# Nanobody swaps against an NYN domain-containing protein from Methylosinus

Target sequence: MRSCDRSAIFIDGANLHFAVGCLGIDLDYARLLRLLRGGSPAAKVFYYAASTEAQSDGSASRLTDWLAYNGYVVVAKPVAQSVDVFGRRRNIGSIDVDLAVAALAMAEHVEAMTLVSGNGAFRPLIEAVQRKGVRVSVASTIRTRPPIIAEDLRRQADEFIDLADLADEIRRAPFETVGRRSPPRPE

Starting nanobody, numbered sequentially along the chain like the target: QVQLQESGGGSVQAGGSLKLSCAASGRTFSKYAVGWFRQAPGQDREFVATISWSGIKLYADSVKGRFTISRDNAKNTGYLQMNSLKPEDTAVYYCAANLKGISRREEDYDYWGQGTQVTVSS

All structures and binding effects here are predictions from evaluating modelled interfaces, not measurements.

## The CDR loops at the target's surface

Round 1 swaps K to G at position 100 in CDR3, where the lysine only grazes the target's F160. The prediction marks this swap as affinity-reducing. The variant has no reliable pose, so contacts cannot explain the loss, though glycine may leave the loop too flexible.

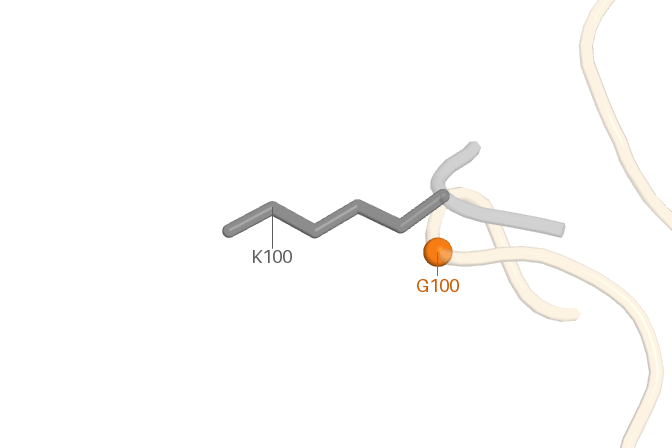
K to G at position 100, with no target residue near enough to draw; close-ups show old side chains in gray, new ones in orange and target residues in blue. Here and below, any dashes link polar atoms that lie close in one sampled model; the discussion ignores those that don't recur across predictions.

Round 2 combines S to K at position 30 in CDR1 with R to E at position 104 in CDR3. The serine brushes the target's R135, and the arginine forms a salt bridge with its E169. Against the baseline, still the starting nanobody, the pair likely loses on predicted binding. No trustworthy pose emerges. Both swaps could bring like charges together, but their effects cannot be separated.

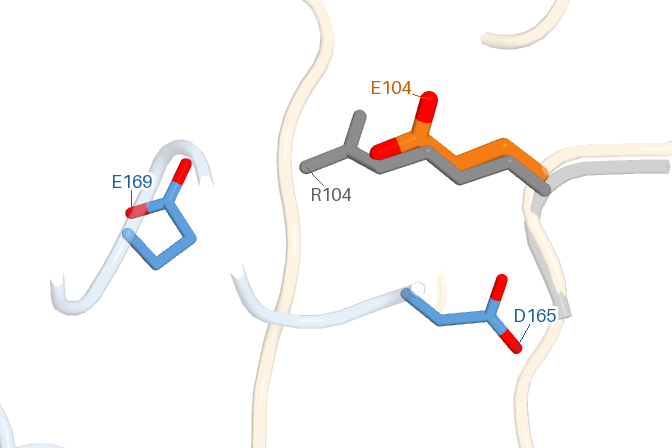
R to E at position 104, with target residues D165 and E169.

Round 3 tries S to P at position 54 in CDR2, a serine in light contact with the target's G39, S137 and E159. The variant is expected to fall short of the baseline in binding. Its placement is uncertain. Proline removes a backbone NH and restricts the loop's shape, either of which might matter.

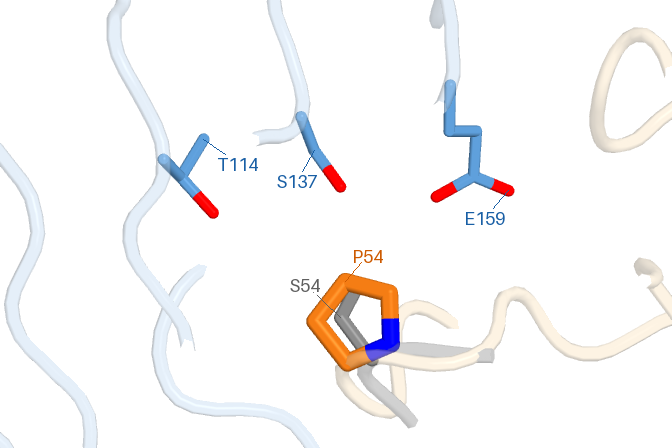
S to P at position 54, with target residues T114, S137 and E159.

Round 4 swaps W to L at position 53 in CDR2. The tryptophan lies across the target's R135, V136, S137 and E159, hydrogen bonding to E159 through both backbone and side chain. With leucine, predicted binding comes out stronger, and this becomes the baseline.

L53 keeps the backbone bond and the packing with E159, while the nanobody's I56 gains contact with the target's I161. The smaller side chain may let CDR2 settle more comfortably against these strands, even though it touches less of them itself.

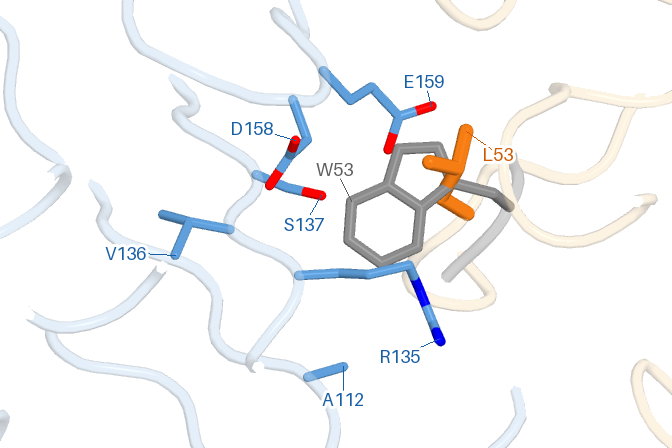
W to L at position 53, with target residues including R135, V136, S137 and E159.

## Nonpolar contacts with the target's helices

Round 5 pairs I to K at position 56 in CDR2 with I to M at position 102 in CDR3. I56 rests against the target's L35, L36 and I161, while I102 now only skims its E159 and L166. Predicted binding drops.

K56 hydrogen bonds to the target's T114 and L36 backbone and still touches L36 and I161, but loses L35. M102 reaches I161. Burying a charge among nonpolar residues may cost more than the new bonds repay, though the methionine could also be responsible.

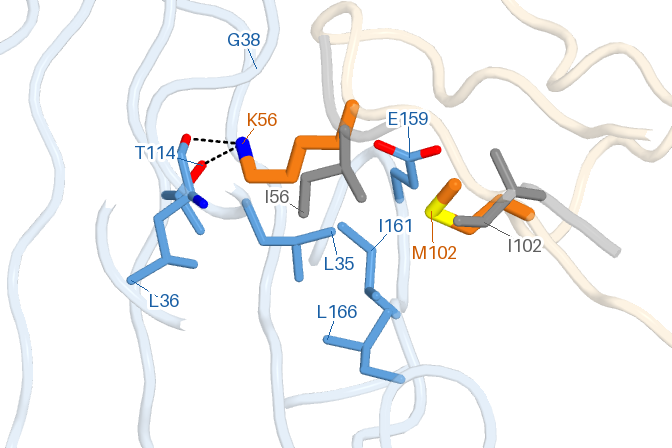
I to K at position 56 and I to M at position 102, with target residues including L35, L36, T114 and I161.

Round 6 swaps L to Q at position 58 in CDR2, where leucine leans on the target's helical L166 and E169. The swap is predicted to reduce affinity. Glutamine retains L166 and hydrogen bonds to the target's D165 backbone, but gives up the E169 packing. A nonpolar side chain probably covers this helix face better.

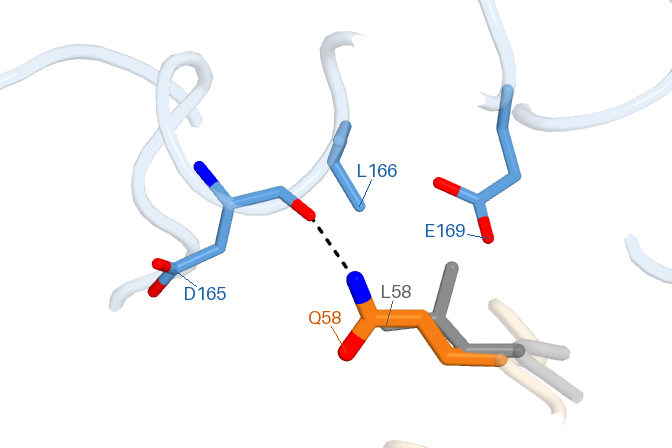
L to Q at position 58, with target residues D165, L166 and E169.

## CDR2 along the strands and the neighboring helix

Round 7 makes the swap S to R at position 54. In this baseline, the serine lightly touches the target's T114, S137, E159 and I161. Arginine likely loses to the baseline on modelled binding.

It reaches the target's I9 and hydrogen bonds to S7, T114 and the L36 backbone, and CDR3 gains bonds too. However, the nanobody's I56 loses the target's I161, and its D61 approaches the target's like-charged D168. Those changes also appear with another residue at 54, so the more specific suspect is the cost of burying arginine's charge.

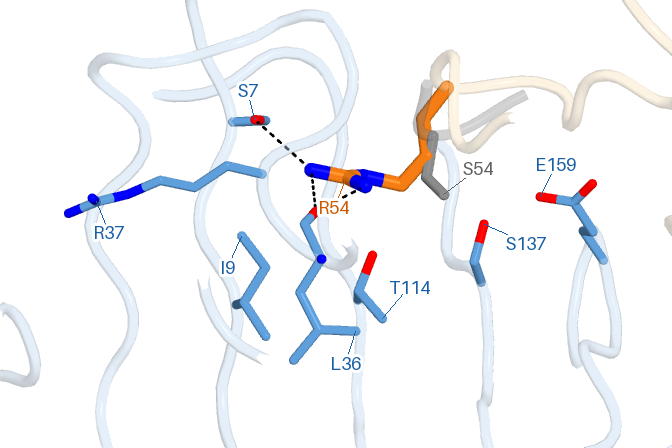
S to R at position 54, with target residues including S7, I9, L36 and T114.

Round 8 combines S to A at position 52 with S to Y at position 54, both in CDR2. S52 sits at the edge of contact with the target's E159 and I161, and S54 grazes those plus T114 and S137. The variant is expected to bind far more weakly than the baseline. It yields no dependable pose. Tyrosine may crowd the strands, or the loop may miss a serine hydroxyl.

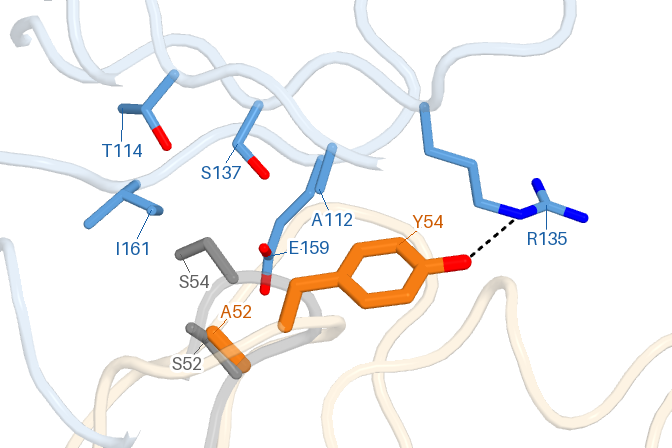
S to Y at position 54 and S to A at position 52, with target residues including T114, S137, E159 and I161.

Round 9 tries S to Q at position 30 with L to G at position 58. S30 brushes the target's R135, and L58 covers its L166 and E169. Computed binding comes out weaker than the baseline's.

Q30 remains peripheral, and G58 keeps just a faint contact with E169. The nanobody's I56 trades the target's I161 for L166, L53 gains packing with R135, and Y59 makes a backbone bond to E169. Losing the leucine's nonpolar surface is the likelier cause, in line with round 6, though this pair does not isolate it.

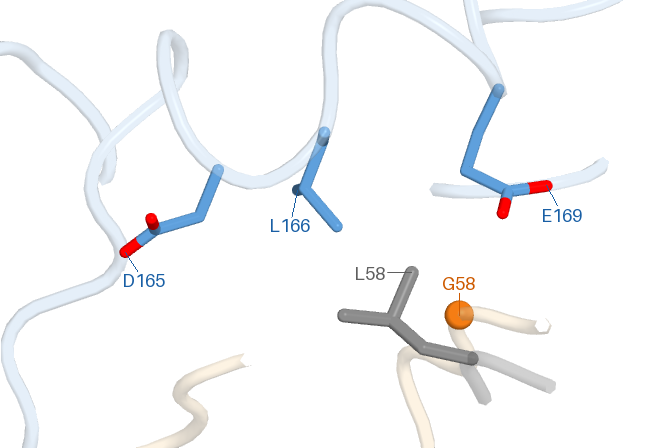
L to G at position 58, with target residues D165, L166 and E169.

Round 10 swaps S to R at position 52, again the serine just within reach of the target's E159 and I161. Predicted binding drops sharply, and the complex cannot be modelled with confidence. A nearby glutamate does not guarantee a useful salt bridge, and a long, charged side chain may sit poorly beside I161.

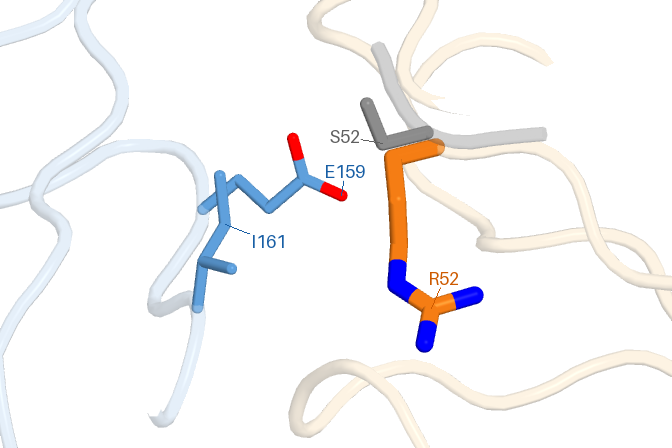
S to R at position 52, with target residues E159 and I161.

Round 11 pairs S to P at position 52 with K to N at position 57 in CDR2. The serine skims the target's E159 and I161, and the lysine its L35, G38 and G39. The prediction classes the pair as strongly affinity-reducing. Proline could distort the start of the loop, but without a credible pose or separate swaps, the cause stays open.

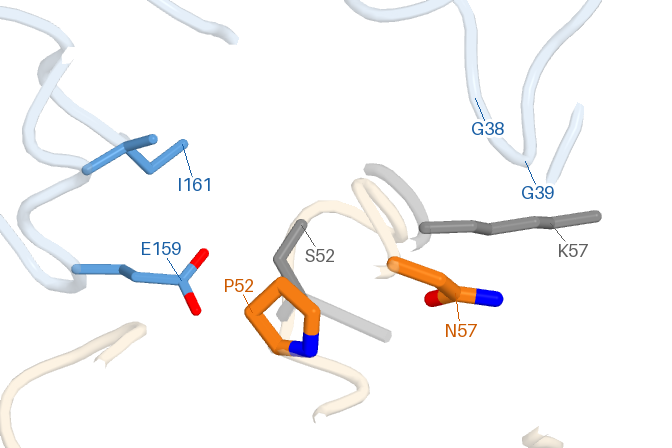
K to N at position 57 and S to P at position 52, with target residues G38, G39, E159 and I161.

Round 12 swaps S to Q at position 54, replacing the serine's light contacts with the target's T114, S137, E159 and I161. This variant likely ties with the baseline on predicted binding, and the serine stays.

Glutamine lies against the target's S137 and hydrogen bonds to it and to the M113 backbone. As with arginine, the nanobody's I56 loses I161 and its D61 nears D168. Gains and losses may cancel, with the neutral amide easier to accommodate than a charge.

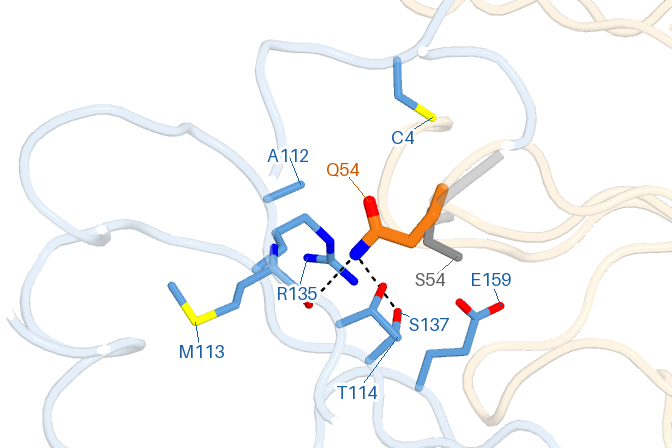
S to Q at position 54, with target residues including M113, T114, S137 and E159.

## CDR2 and CDR3 around the target's E159 to I161 strand

Round 13 combines G to N at position 55 in CDR2 with K to P at position 100. G55 shares a backbone-to-backbone hydrogen bond with the target's G39, and K100 grazes its F160. The variant is expected to trail the baseline in binding.

N55 loses that bond and just brushes the target's G38, while P100 makes only slight contact with E159 and F160. Either swap could restrict a backbone shape that its loop needs.

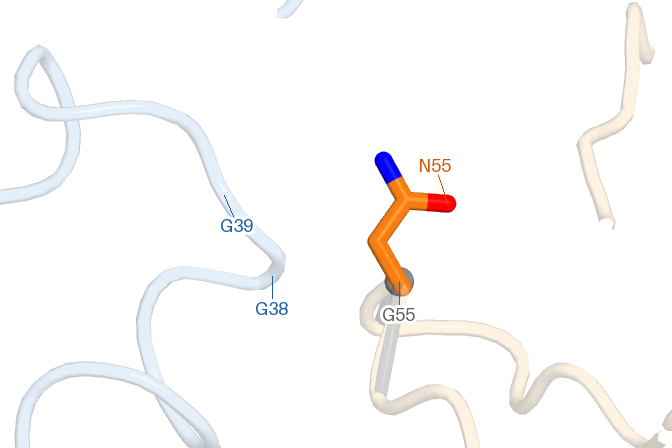
G to N at position 55, with target residues G38 and G39.

Round 14 tries S to P at position 54 with K to N at position 100. The serine loosely touches the target's T114, S137, E159 and I161, and the lysine its F160. Predicted binding comes out weaker.

P54 presses against S137, N100 still only skims F160, and the nanobody's I56 loses I161. Proline also fared poorly alone in round 3, which makes it a suspect, but the asparagine may contribute.

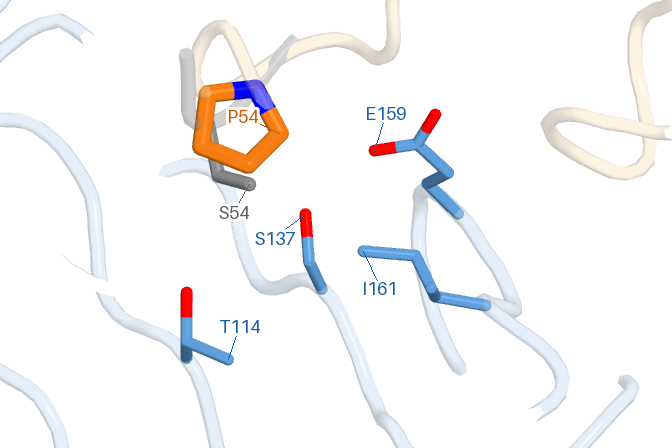
S to P at position 54, with target residues T114, S137, E159 and I161.

Round 15 pairs S to F at position 52 with I to A at position 102. S52 has little contact with the target's E159 and I161, and I102 little with its E159 and L166. Predicted binding rises steeply, making this the baseline.

F52 lies against E159 and I161, while A102 only brushes E159 and D165. The nanobody's L53 adds packing and a backbone bond with the target's R135, and R104 bonds to the D165 backbone, although G55 loses its bond to G39. The ring plausibly fills a gap that alanine, arginine and proline could not fill well, and trimming position 102 may make room for it. Neither swap appears alone, so the credit goes to the pair.

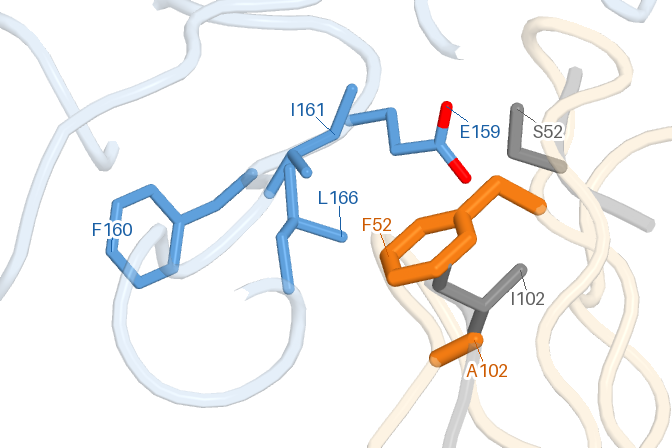
S to F at position 52 and I to A at position 102, with target residues E159, F160, I161 and L166.

## What this target wants

The best design carries W to L at position 53, S to F at position 52 and I to A at position 102. It is predicted to bind far better than the start, with moderate confidence in the modelled interface.

Final sequence: QVQLQESGGGSVQAGGSLKLSCAASGRTFSKYAVGWFRQAPGQDREFVATIFLSGIKLYADSVKGRFTISRDNAKNTGYLQMNSLKPEDTAVYYCAANLKGASRREEDYDYWGQGTQVTVSS

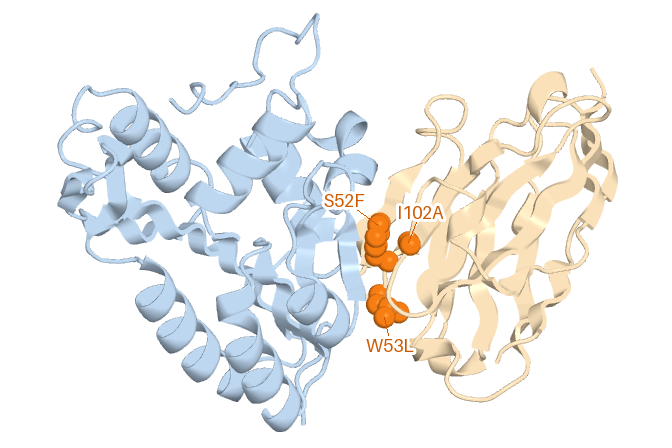
The whole final complex, with the target in pale blue, the nanobody in pale orange and side chains that differ from the start as orange spheres.

The predictions favor a largely nonpolar CDR2: an aromatic at 52 over the target's E159 and I161, paired with a small residue at 102, and leucine rather than tryptophan at 53. They also favor keeping I56 against the target's L35 and L36, and L58 against the helix bearing D165, L166 and E169. Position 54 suits a neutral polar residue, serine or glutamine.

Backbone hydrogen bonds help hold the modelled pose, from the nanobody's L53 and S54 to the target's E159 and from K100 to F160. Positive charges at R104 and framework K64 pair with the target's E169. The nanobody's R105 remains near the target's like-charged R143, an untested opportunity.

The predictions disfavor arginine at 52 or 54, proline at 54, glutamine at 58 and glycine at 100. Lysine at 56, glycine at 58 and glutamate at 104 also look unfavorable, though only in paired swaps. Here, extra hydrogen bonds alone do not improve predicted binding, and well-fitted nonpolar contact appears to matter more.